Student: The target is the tRNA threonylcarbamoyladenosine biosynthesis protein TsaE, from Alphaproteobacteria.

Target sequence: MSFTSLRKHIDSEAQMAAFAGQLAEIAQVGDVLLLDGDLGVGKSFFSRSFINHLAQKQLGRKIEVPSPTFTLVQTYDQLKPAIWHFDLYRLSSSDEAYELGLDEAVKTSICLIEWPSRLEGDLPENCLNIFFEHDGLESRKVKLLLNSDWAERLKHLF

Starting minibinder: SAEDRRIMARQKGDLRLEVEDIDERRARLKRLIKETGDGRKREAYKAKYELLGRLKKEAKALIADTSKDAALAEMKFYNLMVRIRRALA

Predicted structure:
Amino acid sequence: MSFTSLRKHIDSEAQMAAFAGQLAEIAQVGDVLLLDGDLGVGKSFFSRSFINHLAQKQLGRKIEVPSPTFTLVQTYDQLKPAIWHFDLYRLSSSDEAYELGLDEAVKTSICLIEWPSRLEGDLPENCLNIFFEHDGLESRKVKLLLNSDWAERLKHLF
Amino acid sequence: SAEDRRIMARQKGDLRLEVEDIDERRARLKRLIKETGDGRKREAYKAKYELLGRLKKEAKALIADTSKDAALAEMKFYNLMVRIRRALA
């Protein structure tokens, strides 16, 4: 199946939060956002911004979004659809991701996955690969690798 | 088919953009290797510099490939794009 590559330059936290909100507006049950990048590049900020965009819209307020670095997963069932936020940096084995409930989460939820290289199995069809790169002190380059479904959903945004 | 050729041409263009990013990062790494006083950081920079060099070679080979198997070519482009972007990330 064909893929599409997109690039976005981000010069501030406000622009990163806006980008996260744009993706949150079009995300659907079964979507898996793969958040690749080095420590400190903005993956956790993107994740909090994504979740809180929906929380502000649906609940009228922001919510606490603690890092799942030690728990490996945090769930947000108060949002519709629910969001499962994974941080796989400390994953003990590739099989542990499925024991954490990834298969179930894809059926019912939107998944945000930090450090997705720790996965070794086939990924769900609706994966969006997002690569975060430093591009100066406060700037980031964000690169997307899209299947045809995501490319269609995003064509008016880029 | 004509559609397959258009898709492959676009994917090769995308890969050329990644090669440009590799070149920029390798230039930056070369400066960091020269300037850092931390031996562990220097070795990490050297390792990344060499990895990106190997990935650039793979990218150029795939860009030059005239294979007509569109599905195999797309799989190779996808896998290489992921590997390059993880190395740049």
């Amino acid at each position: 199946m064909s893929f599409t590559s997109l690039r976005k330059h981000i010069d501030s936290e406000a622009q990163m939060a806006a980008f996260a909100g744009q993706l949150a507006e079009i995300a659907q049950v079964g979507d898996v956002l793969l958040l690749d990048g080095d420590l400190g590049v903005g993956k956790s900020f993107f994740s909090r911004s994504f979740i809180n965009h929906l929380a502000q819209k649906q609940l009228g307020r922001k919510i606490e979004v603690p890092s799942p670095t030690f728990t490996l997963v945090q769930t947000y069932d108060q949002l519709k659809p629910a969001i499962w936020h994974f941080d796989l940096y400390r994953l003990s084995s590739s099989d542990e991701a499925y024991e954490l409930g990834l298969d179930e989460a894809v059926k019912t939820s939107i998944c945000l996955i930090e450090w997705p290289s720790r996965l070794e199995g086939d990924l769900p069809e609706n994966c969006l690969n997002i690569f975060f790169e430093h591009d100066g002190l406060e700037s980031r380059k964000v690169k997307l690798l899209l299947n045809s479904d995501w490319a269609e959903r995003l064509k008016h945004l880029f | 088919s004509a559609e397959d050729r258009r898709i492959m041409a676009r994917q090769k263009g995308d890969l050329r953009l990644e090669v440009e990013d590799i070149d920029e990062r390798r230039a930056r790494l070369k400066r960091l290797i020269k300037e850092t006083g931390d031996g562990r950081k220097r070795e990490a920079y050297k390792a990344k510099y060499e990895l990106l060099g190997r990935l650039k070679k793979e990218a150029k080979a795939l860009i030059a490939d005239t294979s007509k198997d569109a599905a195999l070519a797309e799989m190779k482009f996808y896998n290489l794009m992921v590997r390059i972007r993880r190395a740049l990330a």

Tutor: All structures and effects on binding here are a model's predictions, plausible perhaps, but not measured.

Student: The first trial makes the edit E18W in the binder. How does it fare?

Tutor: It is far inferior by the score to the starting design, which remains the incumbent, the best so far. E18, on helix 1, forms salt bridges with the target's R7 and K143. With tryptophan, the binder cannot be placed reliably. A bulky, neutral ring probably suits this positive patch poorly.

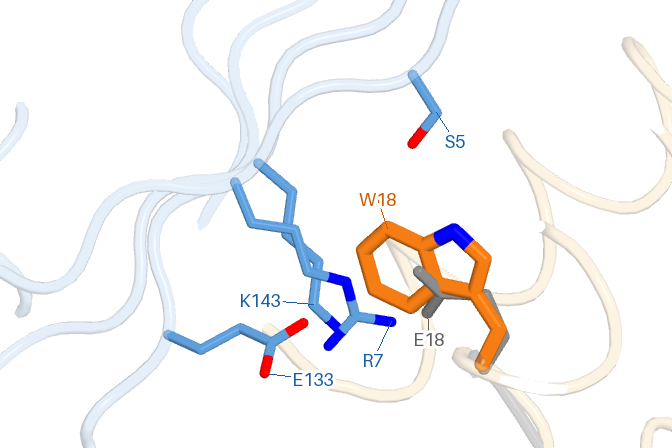
E18W, laid onto the earlier pose near target S5, R7, E133 and K143, with the old side chain gray, the new one orange and target residues blue. Each close-up shows one of several predicted models, with close polar atoms joined by dashes; the text counts only contacts that most of the models share.

Student: What about R10L, Q11N and V82L together?

Tutor: That combination is inferior by the score. On helix 1, L10 gives up a faint touch with the target's N-terminal residues, and N11 grazes target F3 as Q11 does. On helix 3, L82 keeps V82's contact with target F131 and adds L145, but the binder's R86 stops resting against target D36 and S117. The larger leucine may disturb its neighbour, though no edit is isolated.

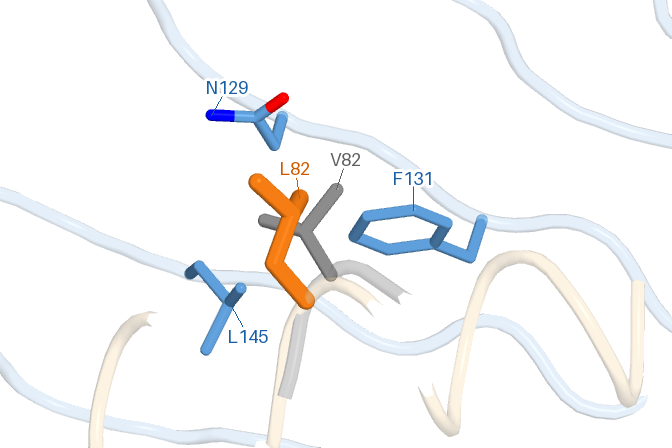
V82L with target N129, F131 and L145.

Student: And E74N, on helix 3?

Tutor: By the score it is superior, and it becomes the incumbent. E74 hydrogen-bonds to the backbone of target M1 and S2; N74 bonds to that of M1 and F3, still lying against S2. An amide can donate as well as accept hydrogen bonds, which may suit this exposed backbone. The binder's R10 also gains contact with target T4, and its M81 with target L145.

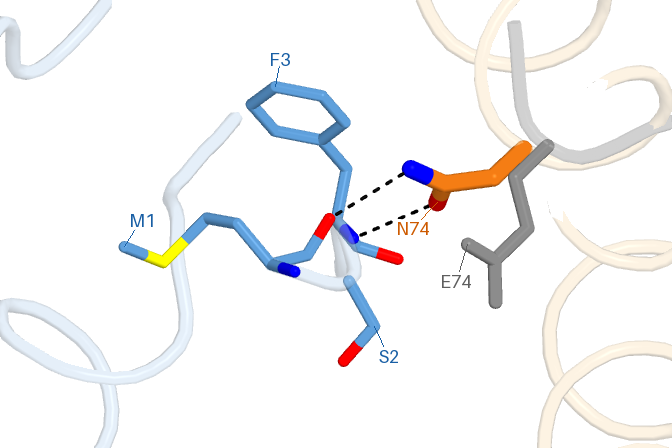
E74N with target M1, S2 and F3.

Student: What does D14E do on top of that?

Tutor: The result is far inferior by the score. D14, on helix 1, simply rests against target S5, while the longer glutamate hydrogen-bonds to its side chain and backbone. The binder's R85 also gains a salt bridge with target E133. However, R85 loses its bond to the target's L144 backbone, and binder D21 loses its bridge to target K141. The local gain may come at the cost of fit elsewhere.

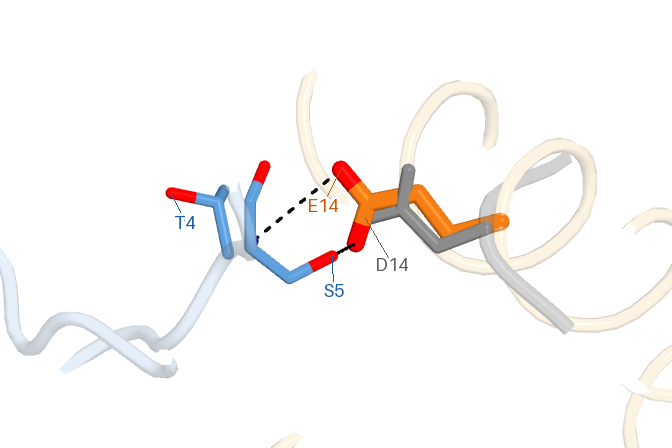
D14E with target T4 and S5.

Student: How does I7T compare?

Tutor: It is level by the score, so the incumbent stays. I7, early in helix 1, leans on target S2, which the smaller threonine only brushes. That contact seems to contribute little.

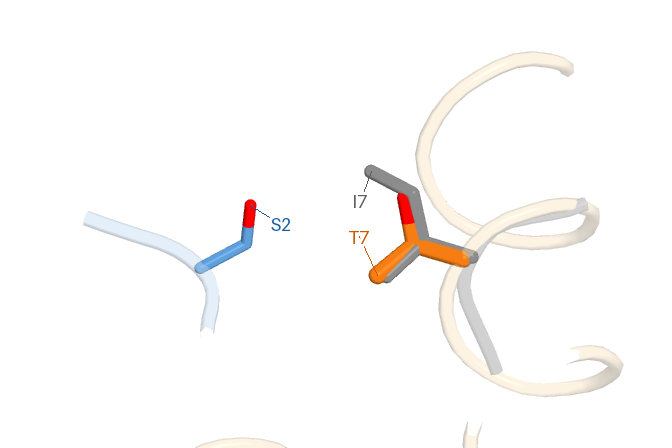
I7T with target S2.

Student: Suppose D14E is combined with A44E and R85M.

Tutor: This design is far superior by the score, and all three edits carry forward alongside E74N. E14 hydrogen-bonds to target T4 and S5, including the S5 backbone. Position 44, on helix 2, has no lasting target contact before or after. R85, on helix 3, bonds to target S5 and L144 but puts a positive charge near target R7 and K143. Methionine gives up those bonds and that repulsion while staying against target F131 and K143. The binder's R25 also gains a salt bridge with target E133.

Since D14E without these partners does badly, its effect appears to depend on context. Removing the arginine plausibly lets E14 settle against the strand, but R85M and A44E are not tested separately.

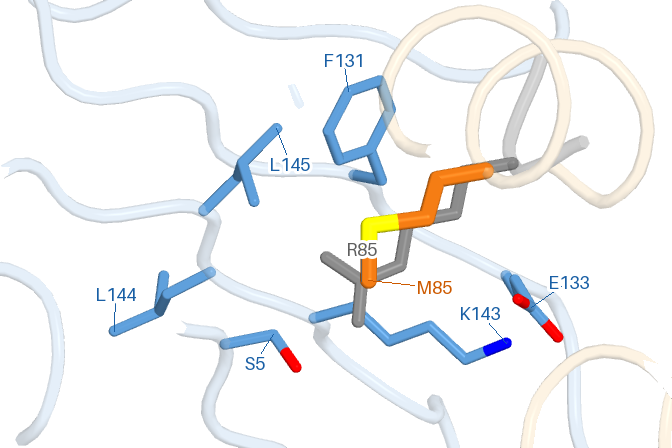
R85M with target S5, F131, E133, K143, L144 and L145.

Student: What happens with I7T, R28K and M75E?

Tutor: The score shows no real change, and none is kept. T7 again loosens the contact with target S2, position 28 stays clear of the target, and E75 loses M75's slight touch on target F3. The binder's R10 also leaves target T4. These contacts look peripheral.

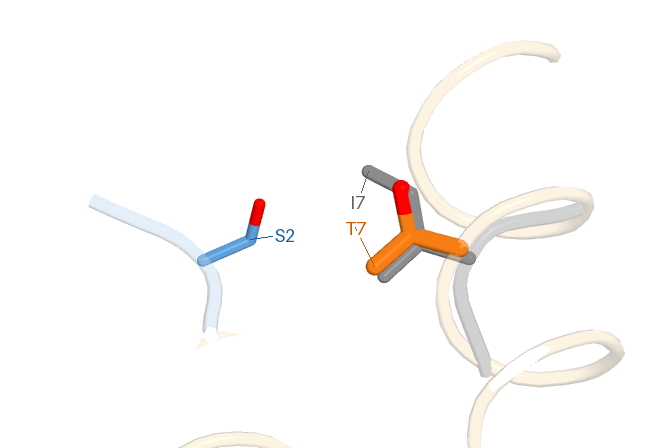
I7T with target S2.

Student: And R28K by itself?

Tutor: It ties with the incumbent by the score and is not adopted. The edit preserves the charge at a helix 1 position that does not engage the target. The binder's Y78 picks up a contact with target L123, to no evident benefit.

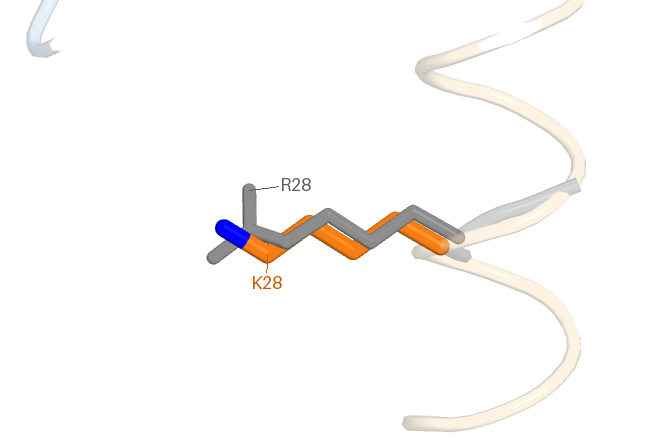
R28K, with no target residue close enough to be drawn.

Student: R25 pairs with the target's E133. What does R25N do?

Tutor: The two designs are about equal by the score, so R25 stays. Asparagine loses the salt bridge and finds no replacement. An exposed ion pair can be worth little because water competes for both charges, which may be the case here.

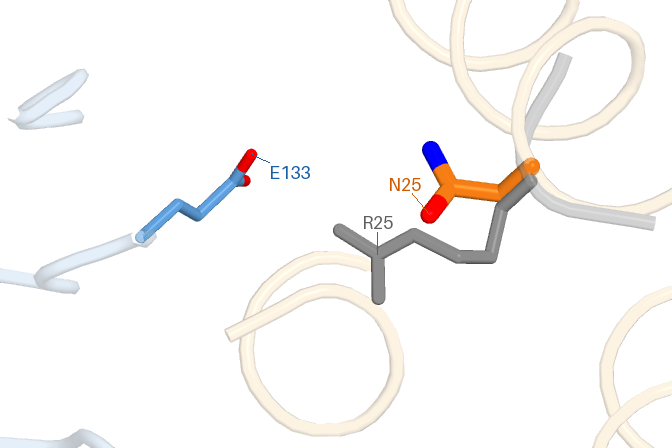
R25N with target E133.

Student: How about F77M, R86Y and L88D, all on helix 3?

Tutor: By the score, they are far inferior, and the binding pose becomes uncertain. In the incumbent, F77 sits against target F3, and R86 forms a salt bridge with target D36 while lying along S117 and F131. L88 only skims target E133 and K143. Losing the aromatic pairing, losing the bridge or placing an acid near E133 could each hurt, and this trial cannot separate them.

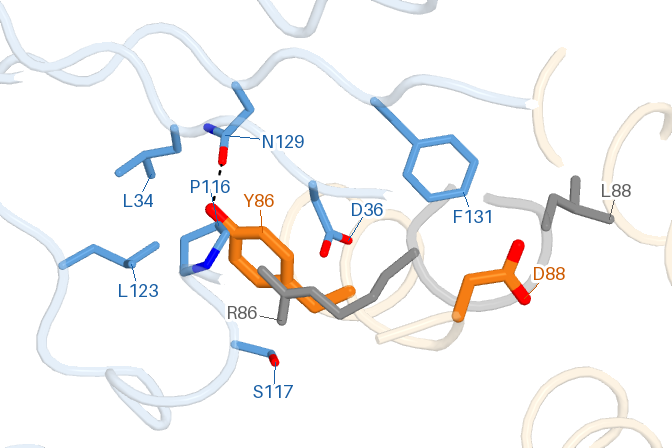
R86Y and L88D with target L34, D36, P116, S117, L123, N129 and F131.

Student: What comes of E14L, E18W and F77L?

Tutor: They come out far inferior by the score, with no dependable placement on the target. Leucine's side chain cannot make E14's hydrogen bonds to target T4 and S5, tryptophan cannot make E18's salt bridges, and L77 removes the ring that meets target F3. E18W alone is damaging in the starting design, so we learn little about the other two.

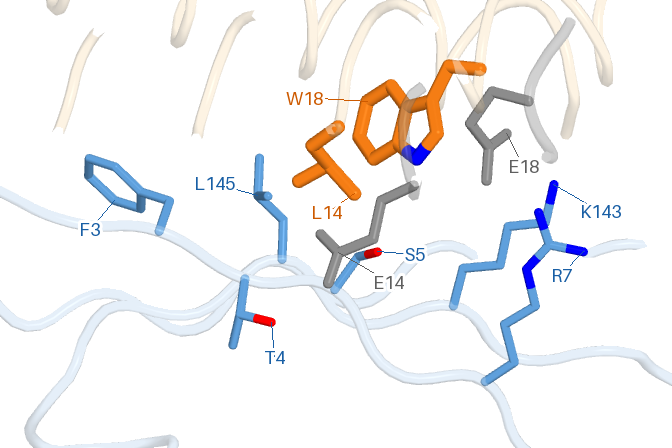
E14L and E18W with target F3, T4, S5, R7, K143 and L145.

Student: Does M81Y change anything?

Tutor: Yes, the design is far inferior by the score. M81, on helix 3, nestles against target L145, and tyrosine keeps that contact while also reaching F3. But the binder's Q11 and N74 both lose their hydrogen bonds to the F3 backbone, and N74 shifts from target S2 to M1. The rigid ring probably displaces the target's N-terminal segment, which flexible methionine accommodates.

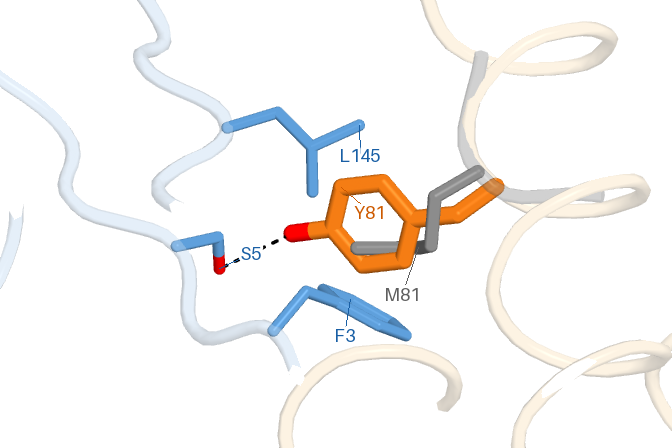
M81Y with target F3, S5 and L145.

Student: And E18I, Y78K and L88F together?

Tutor: That variant falls far below the incumbent, inferior by the score and without a trustworthy pose. Isoleucine removes E18's charge pairing with target R7 and K143. Y78 lies against target F3 and L145 and hydrogen-bonds to N129, so lysine puts a charge into a largely hydrophobic spot. L88F enlarges a marginal residue. The first two are the likelier causes, though neither is isolated.

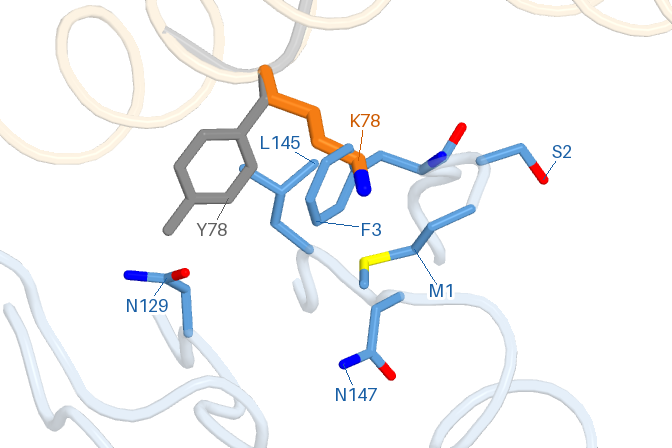
Y78K, laid onto the earlier pose near target M1, S2, F3, N129, L145 and N147.

Student: What about E14N alone?

Tutor: It is inferior by the score. The shorter asparagine loses the hydrogen bonds to target T4 and S5 and hardly reaches S5. The binder's R10 leaves target T4, and its N74 loses the bond to the F3 backbone, although Q11, M81 and M85 gain contacts. With M85 present, glutamate's reach, its charge or both seem to matter.

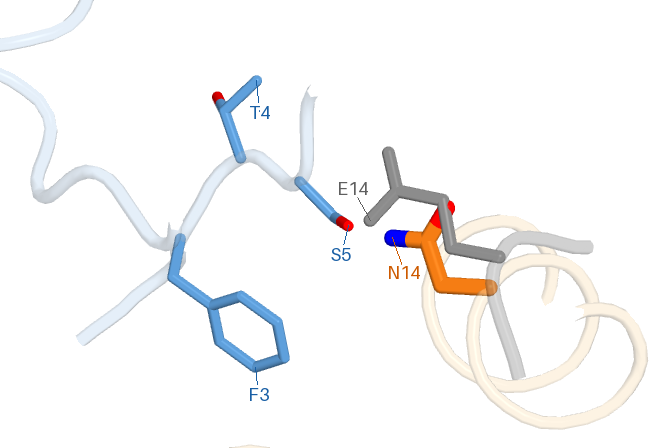
E14N with target F3, T4 and S5.

Student: How do E14K, D21Q and A89P fare?

Tutor: The score rates them far inferior. K14 bonds to the target's F3 backbone in place of T4 and S5. D21, on helix 1, bridges to target R7, K141 and K143, whereas Q21 merely grazes R7. The binder's E18 also loses K143. At the binder's C-terminus, proline settles against target E133, which alanine only skims. Removing acids beside a basic patch is the likely cost, but the edits are confounded.

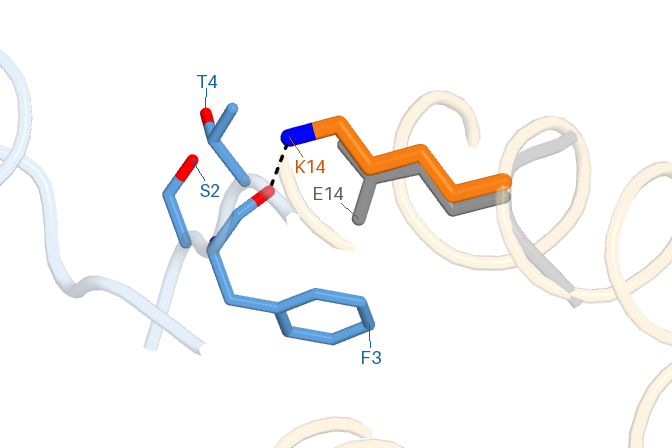
E14K, with the old binder laid onto the new pose near target S2, F3 and T4.

Student: And Q11N, N74T and L88F?

Tutor: This set is far inferior by the score. N11 keeps Q11's bond to the target's F3 backbone and adds contact with S2, while F88 stays as marginal as L88. T74 touches target M1 and F3 but loses N74's hydrogen bonds to their backbone. The binder's R10, E14 and E18 also lose some packing. The missing amide at 74 is a reasonable suspect, though unproven.

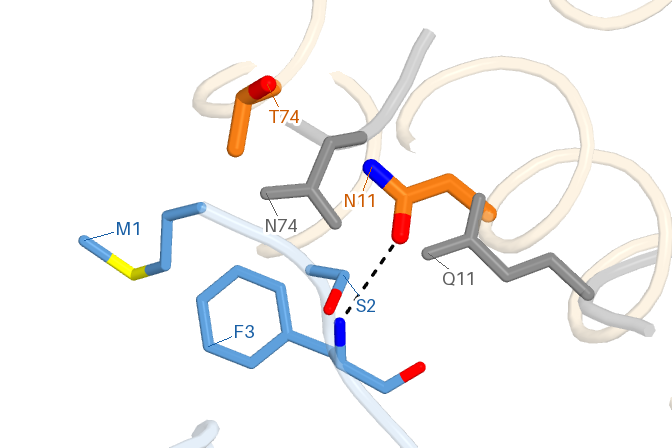
N74T and Q11N with target M1, S2 and F3.

Student: With the trials finished, which design is best?

Tutor: The one from the sixth trial, carrying D14E, A44E, E74N and R85M. It is far superior to the start by the score, and its interface is predicted with confidence.

Final sequence: SAEDRRIMARQKGELRLEVEDIDERRARLKRLIKETGDGRKREEYKAKYELLGRLKKEAKALIADTSKDAALANMKFYNLMVRIMRALA

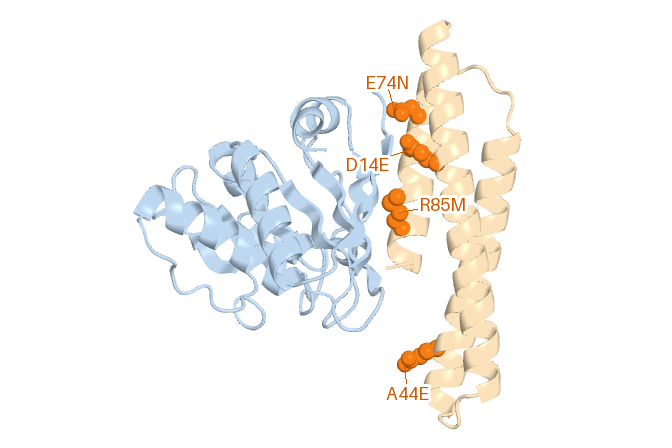
The whole final complex, with the target pale blue, the binder pale orange and the side chains that differ from the start as orange spheres.

Student: So what does this target want from a binder?

Tutor: On helix 1, the predictions favor acids at 18 and 21, facing the target's basic patch of R7, K141 and K143. They favor glutamate at 14 for hydrogen bonds to target T4 and S5, but only in the design that also has M85 and E44. Amides at binder positions 11 and 74 hold the target's N-terminal backbone.

On helix 3, the favored design sets aromatic F77 and Y78 against target F3, flexible M81 against target L145, neutral M85 against target F131 and K143, and R86 beside target D36. The evidence for 11, 21, 77, 78, 85 and 86 comes from contacts and combined edits, so it is less direct. Binder positions 7, 25 and 28 tolerate the changes tried.

The predictions argue against a bulky hydrophobic residue at 18, tyrosine at 81, asparagine at 14 and probably a positive charge at 85. An added contact is not expected to strengthen binding if it disrupts the hydrogen bonds and salt bridges around it.